# A minibinder meets the phosphatase PhoE

The starting design is a 71-residue minibinder built from helices and three strands, and it has no well-defined predicted position on its target. That target is the broad specificity phosphatase PhoE from the Terrabacteria group, possibly just one domain of it.

Target sequence: MTKFYFIRHGETDFTLADTKIYKNWGFNMLPLSNKGVEQIKATAKDKRLKSAKIIVTSPYGRAMHSAAIISKELGIDLVVETNLHEWVANIDYNYIPDDEAKENLKEFFKNDGEKSNDPKYNYETANSMKDRVYLVLEKYKNYGEVIIVCHGLLMERFLDVCEVSNGEIVEYILE

Starting design: MKKLENNPKLSEEDLEYIERKVEKFLLEDLGVEEEEIEKAEDVRVFPIERGWPVVFRFRGHRYVLQIPKKR

Here is the predicted structure of the unmutated complex.
Amino acid sequence: MTKFYFIRHGETDFTLADTKIYKNWGFNMLPLSNKGVEQIKATAKDKRLKSAKIIVTSPYGRAMHSAAIISKELGIDLVVETNLHEWVANIDYNYIPDDEAKENLKEFFKNDGEKSNDPKYNYETANSMKDRVYLVLEKYKNYGEVIIVCHGLLMERFLDVCEVSNGEIVEYILE
Amino acid sequence: MKKLENNPKLSEEDLEYIERKVEKFLLEDLGVEEEEIEKAEDVRVFPIERGWPVVFRFRGHRYVLQIPKKR
């Protein structure tokens, strides 16, 4: 039996989000806000995490910032797993504007996470997200207790939960 | 423990197996007293190819227990 502590990153600092670098190319490099830092400092002190052996984090700035705070508190190593990235609005991985990404998200929910019949929409499916998370869990399933730092939509679709808060811990038990 | 909210296709045998696994987890891994088992809330099962993930809430915490299909 392996226990995974899924943690949604803290609140993101969006103060630079409408600048040329960070509204597009650099958006996923944005760090935690001051509130986000305090959220994760509180999360890191949760006694359930004391037996964790390793932190596995998404590559996005908000997730790595969260993981670093937890690593400092618990004194355990972290590793980056690119497969923990958030939902992808366009799987050819070209940049699309925020308003188009929001349209793709609406289409995703309309189809319950399945591929759209309209070829205009090329978003990542719910099954694609689940598959890449399973690949990560398989790598770490023998560690006993593992912290996973990642994202809201990814957690909701993988864990079948809704309304995941910043810094919230959801325990996933693999028998 | 509440029955499936969105999946009526589980047999009574499957339900009994799932309930035993959740009870075992609560008793043995969380150390819950037997009288506290009924306090698991919002219990849902989502049958998938890999088995039966059971989602529930207990004492303000959310859990996902991935149960393998019985062999």
């Amino acid at each position: 039996m392996t226990k995974f502590y899924f943690i949604r990153h803290g609140e993101t600092d969006f103060t630079l989000a409408d600048t040329k670098i960070y509204k597009n190319w650099g958006f996923n490099m944005l760090p935690l806000s001051n509130k986000g830092v305090e959220q994760i400092k509180a999360t890191a002190k949760d006694k359930r995490l004391k037996s964790a052996k390793i932190i596995v984090t998404s590559p996005y700035g908000r997730a790595m910032h969260s993981a670093a705070i937890i690593s400092k508190e618990l004194g355990i190593d972290l590793v980056v797993e690119t497969n923990l990235h958030e939902w992808v609005a366009n799987i050819d991985y070209n940049y699309i504007p925020d308003d188009e990404a929001k349209e793709n998200l609406k289409e995703f929910f309309k189809n319950d996470g399945e591929k759209s019949n309209d070829p205009k929409y090329n978003y990542e499916t719910a099954n694609s997200m689940k598959d890449r998370v399973y690949l990560v869990l398989e790598k770490y399933k023998n560690y006993g207790e593992v912290i996973i730092v990642c994202h809201g939509l990814l957690m909701e679709r993988f864990l079948d939960v809704c309304e995941v808060s910043n810094g919230e811990i959801v325990e996933y038990i693999l028998e | 423990m509440k029955k499936l909210e969105n999946n009526p296709k589980l047999s009574e045998e499957d339900l009994e197996y799932i309930e035993r696994k959740v009870e075992k987890f609560l008793l043995e891994d969380l150390g819950v007293e037997e009288e506290e088992i009924e306090k698991a809330e919002d219990v849902r099962v989502f049958p998938i190819e890999r088995g039966w993930p059971v989602v529930f809430r207990f004492r303000g915490h959310r859990y996902v227990l991935q149960i393998p299909k019985k062999r």

Every structure and verdict here comes from computational prediction, with nothing measured in an assay. Each variant makes one or more replacements in the baseline, the best binder design so far, and is compared with it.

## The binder's first and third strands

Problem: What does L65F do in strand 3?

Solution: It scores level with the starting design, which remains the baseline. Neither leucine nor the larger, aromatic phenylalanine gives a settled placement, so there are no contacts to compare.

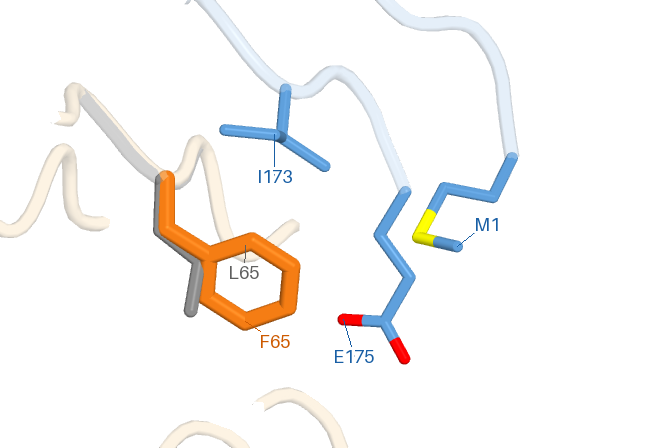
L65F, with the old side chain in gray, the new one in orange, and target Met1, Ile173 and Glu175 in blue. Only one of the repeated predictions is pictured each time, with dashes for its possible hydrogen bonds; the text goes by what most predictions agree on, which may be fewer bonds.

Problem: How does F46I fare in strand 1?

Solution: It is predicted to be helpful and becomes the baseline. The binder now takes a definite position, with its Ile46 against target Asp160. A compact, branched side chain may fit more easily than a ring in this version of the design.

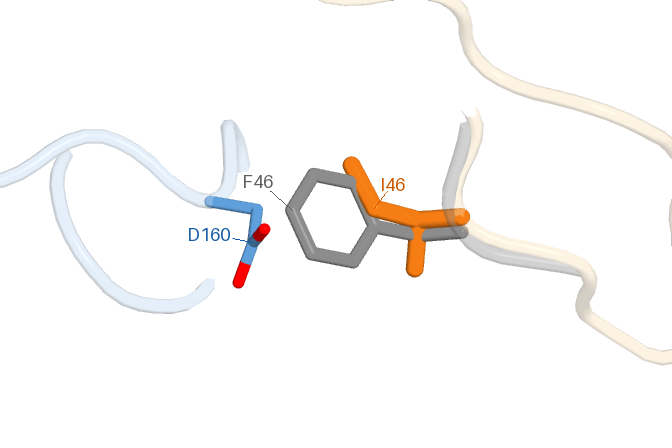
F46I beside target Asp160.

## Helix 2, the loop and strand 3

Problem: What happens with K21L and F25T in helix 2, plus R50K in a loop?

Solution: The variant scores far below the baseline. Binder Lys21 had formed a salt bridge with target Glu175, while binder Phe25 lay against target Met1 and Ile173, and binder Arg50 against target Tyr134. Now the placement is uncertain. Losing a charge and a hydrophobic ring could explain this, but no single replacement can be blamed.

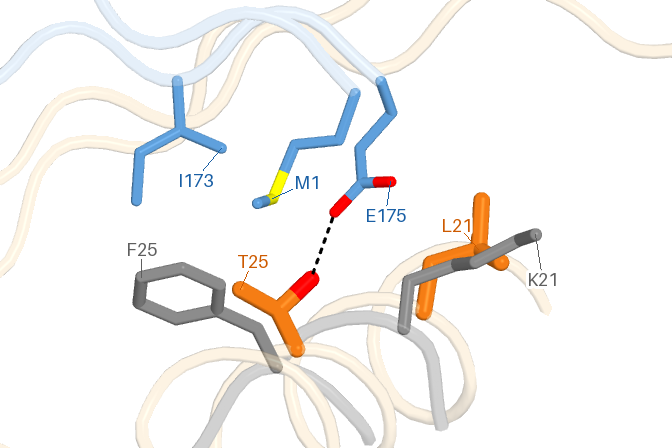
F25T and K21L with target Met1, Ile173 and Glu175.

Problem: What is the effect of R62M in strand 3?

Solution: It is predicted to destabilize the complex greatly. Binder Arg62 rests on target Val161 and Val170, hydrogen-bonds to the Cys162 backbone, makes a salt bridge with Glu168 and pairs backbones with Glu171. Methionine is long but lacks arginine's charge and side-chain hydrogen-bond donors, which may be why the binder no longer settles.

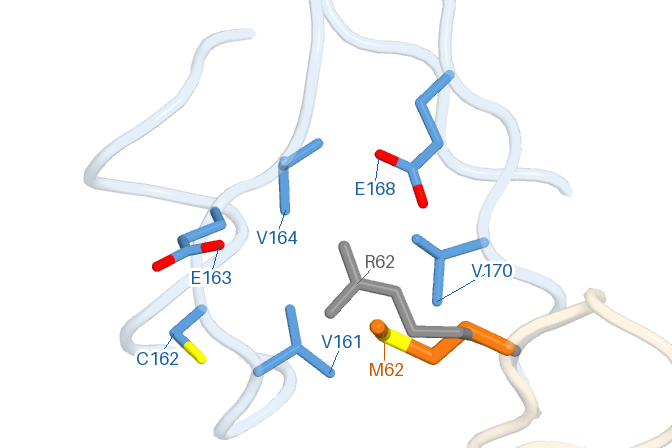
R62M among target Val161, Cys162, Glu168 and Val170.

Problem: Further along strand 3, how does L65A compare?

Solution: This is a much poorer predicted binder. Binder Leu65 had covered target Ile173, and with alanine no reliable arrangement emerges. A lone methyl group is probably too short to maintain that hydrophobic contact.

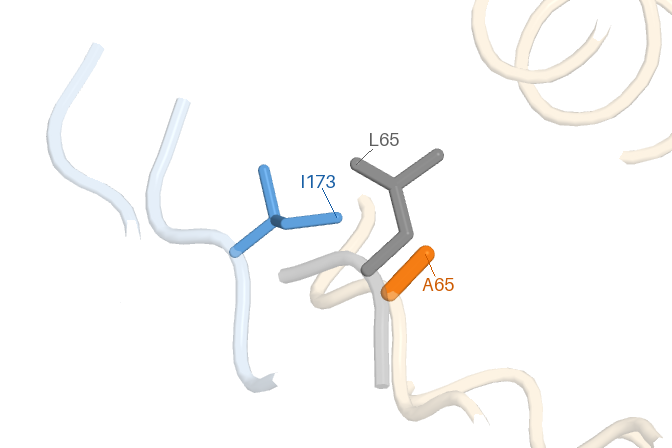
L65A next to target Ile173.

Problem: What comes of pairing K21Y in helix 2 with R50K in the loop?

Solution: The pair is predicted to be very harmful, and the binder's position becomes unclear. Tyrosine cannot reproduce the salt bridge from binder Lys21 to target Glu175, and lysine lacks the flat guanidinium group that binder Arg50 can offer target Tyr134. Either loss could matter, since neither is tested alone.

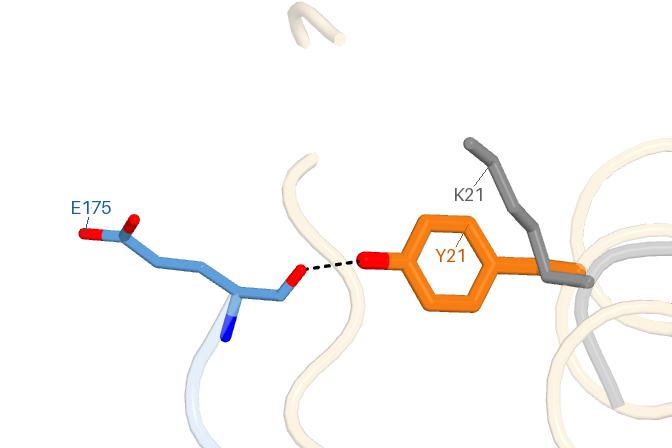
K21Y near target Glu175.

Problem: How do I48E in the loop and Y63F in strand 3 work together?

Solution: They score far below the baseline, with no dependable placement. Binder Ile48 had only grazed target Tyr134, while binder Tyr63 lay over target Glu171 and Ile173. An added negative charge may suit this acidic region badly, or the tyrosine hydroxyl may matter; the two effects cannot be separated.

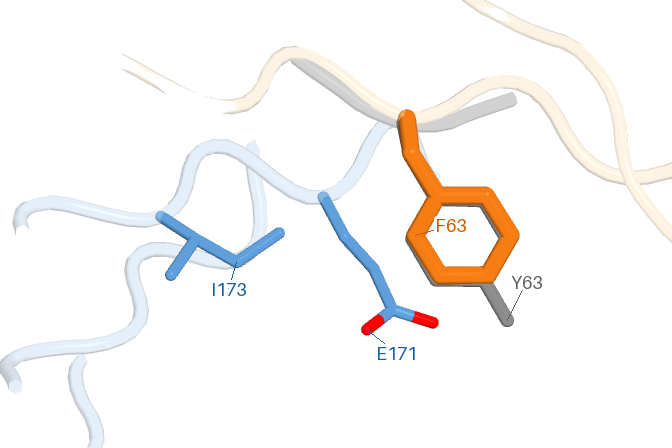
Y63F, laid onto the earlier design's pose, with target Glu171 and Ile173.

Problem: Back in strand 3, what does R62N do?

Solution: It makes a far poorer predicted binder, again without a clear position. Asparagine can donate hydrogen bonds, but it is short and neutral. Together with the methionine result, this suggests that engaging target Glu168 and the Cys162 backbone takes both reach and positive charge.

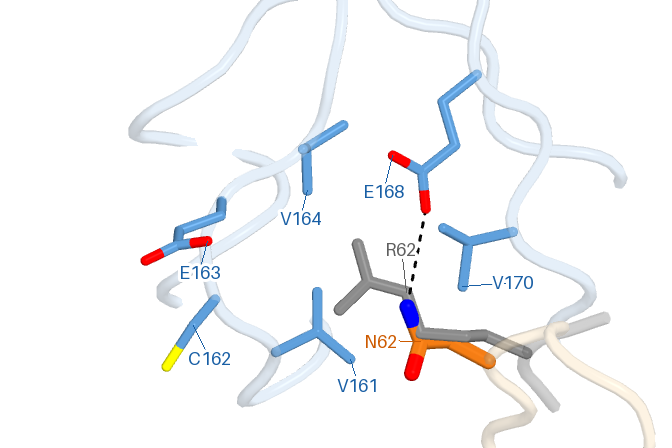
R62N with target Val161, Cys162, Glu168 and Val170.

Problem: What follows from R50L in the loop and L65I in strand 3?

Solution: The combination is predicted to be harmful, so the baseline still carries only F46I. The old side chains met target Tyr134 and Ile173, respectively, while the variant cannot be placed with confidence. Leucine removes a charge and isoleucine branches closer to the backbone, and either might disturb the fit.

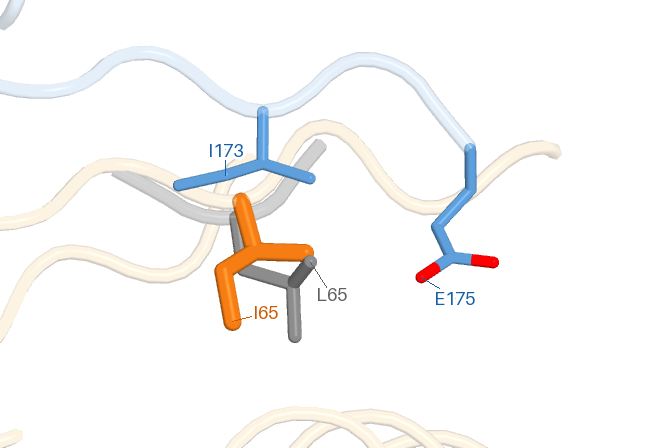
L65I beside target Ile173 and Glu175.

## Across the binder's sheet

Problem: How does the design respond to P53K in strand 2?

Solution: The replacement is predicted to stabilize the complex greatly and is carried forward. Binder Pro53 had no lasting contact, whereas Lys53 forms a salt bridge with target Asp160 and a hydrogen bond to the target's Phe158 backbone. A long, positive side chain seems well matched to these oxygen atoms, and removing proline may also help the strand.

Other contacts shift too. Binder Gln66 gains hydrogen bonds to target Tyr134 and Tyr172, binder Arg44 loses its salt bridge to target Asp160, and binder Arg50 leaves target Tyr134.

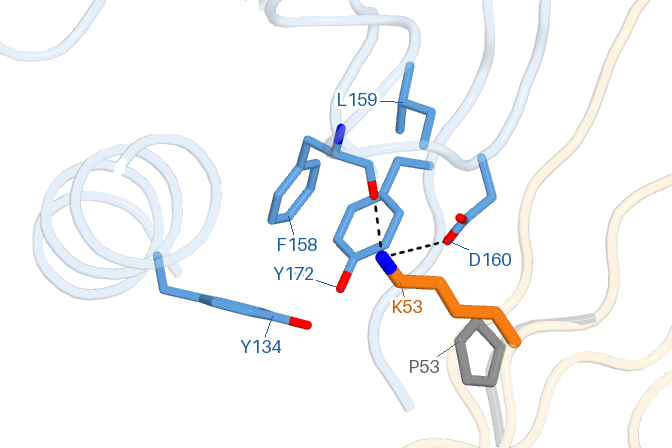
P53K with target Tyr134, Phe158, Leu159, Asp160 and Tyr172.

Problem: What about P47D in strand 1, together with L65M and Q66E in strand 3?

Solution: The variant scores above the baseline, and all three are kept. Binder Asp47, like the proline before it, makes no consistent contact. Binder Met65 retains target Ile173 and also reaches Glu175. Binder Glu66 preserves glutamine's hydrogen bonds and packing, and adds packing against target Tyr134.

Elsewhere, binder Arg50 returns to target Tyr134, and binder Tyr63 picks up contact with target Ile173. Closer packing may explain the gain, though no one replacement can claim it.

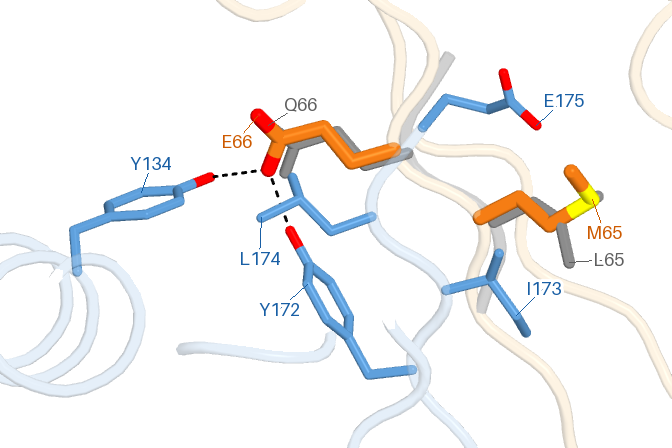
Q66E and L65M with target Tyr134 and Tyr172 through Glu175.

Problem: What does H61Y change in strand 3?

Solution: It is predicted to be harmless but brings no gain, so the baseline keeps His61. Both histidine and tyrosine lean on target Arg48, suggesting that either ring can supply this contact.

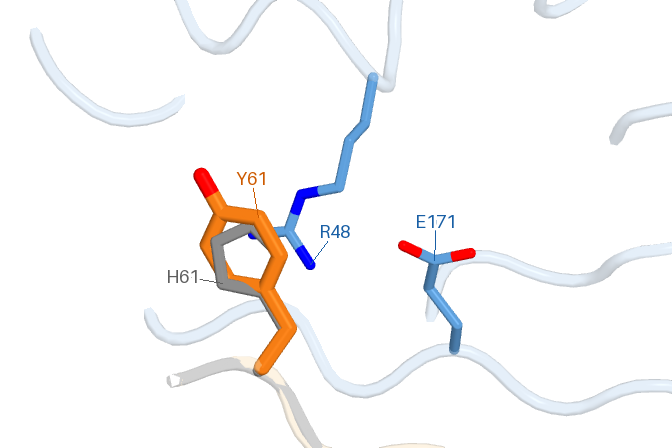
H61Y beside target Arg48 and Glu171.

Problem: How does R44Y fare in strand 1?

Solution: The result is a poorer predicted binder. Binder Arg44 hydrogen-bonds to the backbone of target Asp160, while tyrosine finds no stable partner. Arginine's flexible reach probably serves this spot better than a rigid ring.

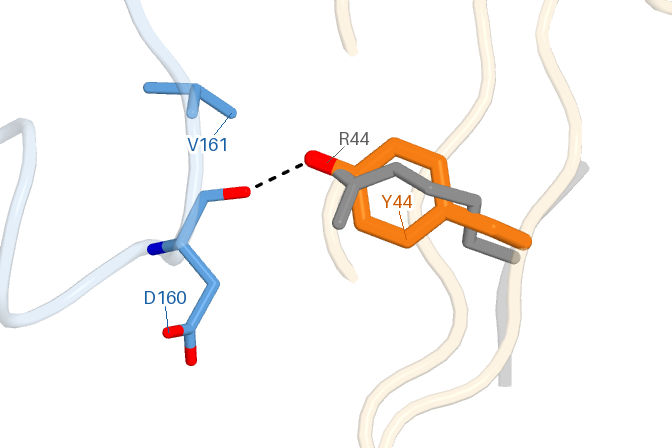
R44Y near target Asp160 and Val161.

Problem: What is the effect of V55I in strand 2?

Solution: It scores about the same, and the baseline stands. Valine and isoleucine both just brush target Leu159, Asp160 and Val161. Binder Lys53 gains some packing against target Asp160, with no evident benefit.

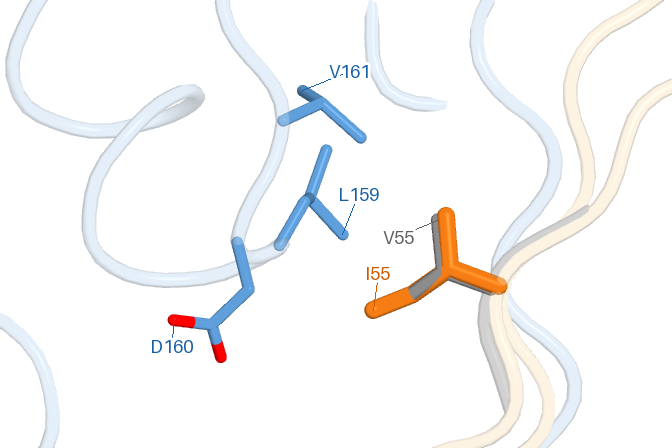
V55I with target Leu159, Asp160 and Val161.

Problem: What happens when I46F and E66Q restore the original residues in strands 1 and 3?

Solution: The pair is predicted to be harmless, and the baseline is unchanged. Binder Phe46 meets target Asp160 as isoleucine does. Binder Gln66 keeps the hydrogen bonds to target Tyr134 and Tyr172, giving up only the packing against Tyr134. Unless opposing effects cancel, neither Ile46 nor the charge on Glu66 seems essential to the binder at this stage.

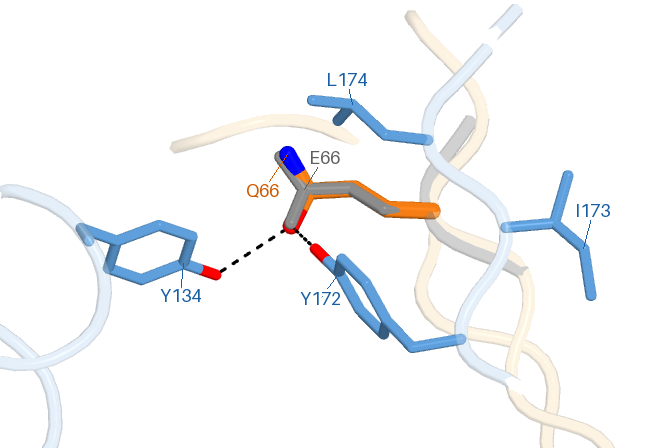
E66Q with target Tyr134, Tyr172, Ile173 and Leu174.

## The helices and the sheet's contact face

Problem: How does E12K in helix 2 combine with V55I in strand 2?

Solution: Together they are predicted to be helpful and form the new baseline. Binder Ile55 now sits against target Asp160, where valine made only glancing contact. Since V55I alone changed little, E12K appears to contribute, by itself or in combination.

The contacts do not explain how, because binder position 12 has no regular target partner before or after. A longer-range attraction to the acidic target surface is one possibility.

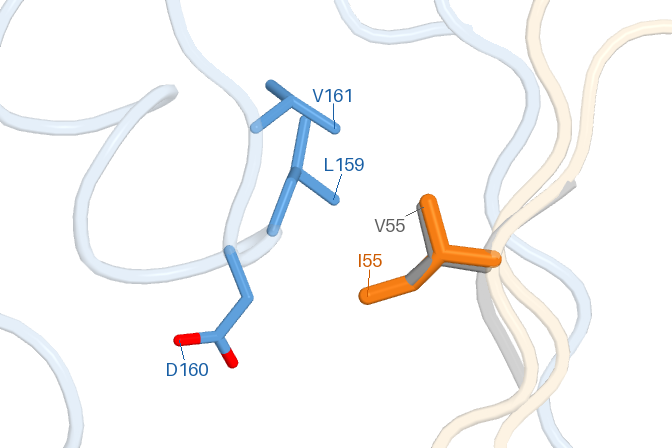
V55I alongside target Leu159, Asp160 and Val161.

Problem: What does E66T do in strand 3?

Solution: It is predicted to destabilize the complex severely. Binder Thr66 keeps the backbone pairing with target Ile173 and Glu175, still touches Tyr172 and adds a hydrogen bond to the Ile173 backbone. However, the hydrogen bonds to target Tyr134 and Tyr172 disappear, as does packing against Tyr134 and Leu174. Binder Arg50 also loses target Tyr134. Threonine is probably too short to span the two tyrosines, which glutamate and glutamine both reach.

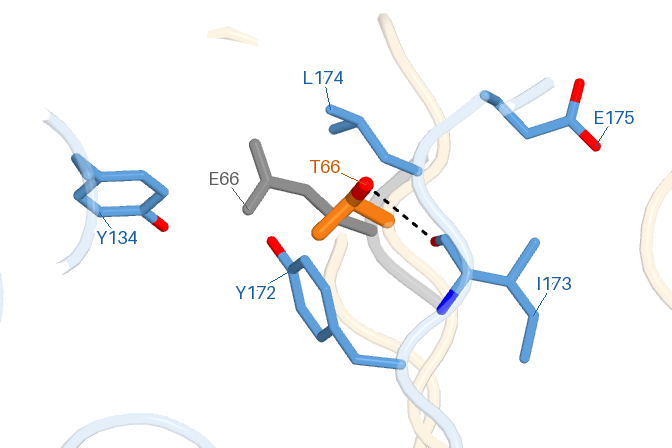
E66T among target Tyr134 and Tyr172 through Glu175.

Problem: What comes of E38D in helix 3 with H61Y in strand 3?

Solution: The variant scores below the baseline and is set aside. Binder position 61 meets target Arg48 with either ring, and binder position 38 has no persistent contact with either acid. H61Y was neutral in an earlier baseline, which points toward E38D or the combination, but the contacts offer no explanation.

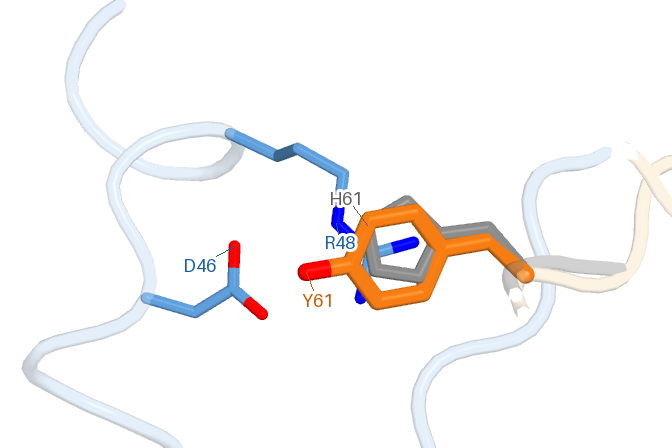
H61Y with target Asp46 and Arg48.

## The whole interface

The best design overall carries E12K, F46I, P47D, P53K, V55I, L65M and Q66E. It is a far better predicted binder than the starting design and has a confidently modelled interface.

Final design: MKKLENNPKLSKEDLEYIERKVEKFLLEDLGVEEEEIEKAEDVRVIDIERGWKVIFRFRGHRYVMEIPKKR

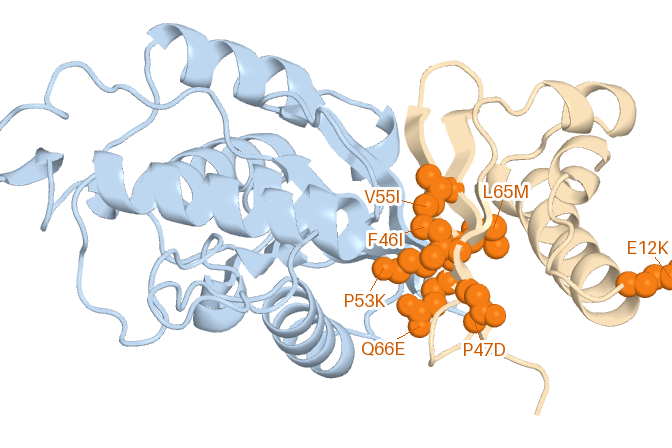
The final complex, with the target in pale blue, the binder in pale orange and the side chains that differ from the start as orange spheres.

The predictions favor a binder whose strand 3 pairs with the target's C-terminal stretch, through backbone hydrogen bonds from binder positions 62, 64 and 66 to target Glu171, Ile173 and Glu175. Along that strand, they favor arginine at 62 for target Glu168 and Cys162, leucine or methionine at 65 over target Ile173, and glutamate or glutamine at 66 to reach target Tyr134 and Tyr172.

Around target Asp160, they favor long, positive side chains, namely binder Lys53 and Arg44, with hydrophobic support from positions 46 and 55. Binder Lys21, Phe25, Arg50 and Tyr63 also make contacts that seem worth preserving, although the evidence comes only from combined replacements.

The changes to avoid, on these predictions, are neutral replacements for binder Arg62, tyrosine at 44, and short side chains such as alanine at 65 or threonine at 66.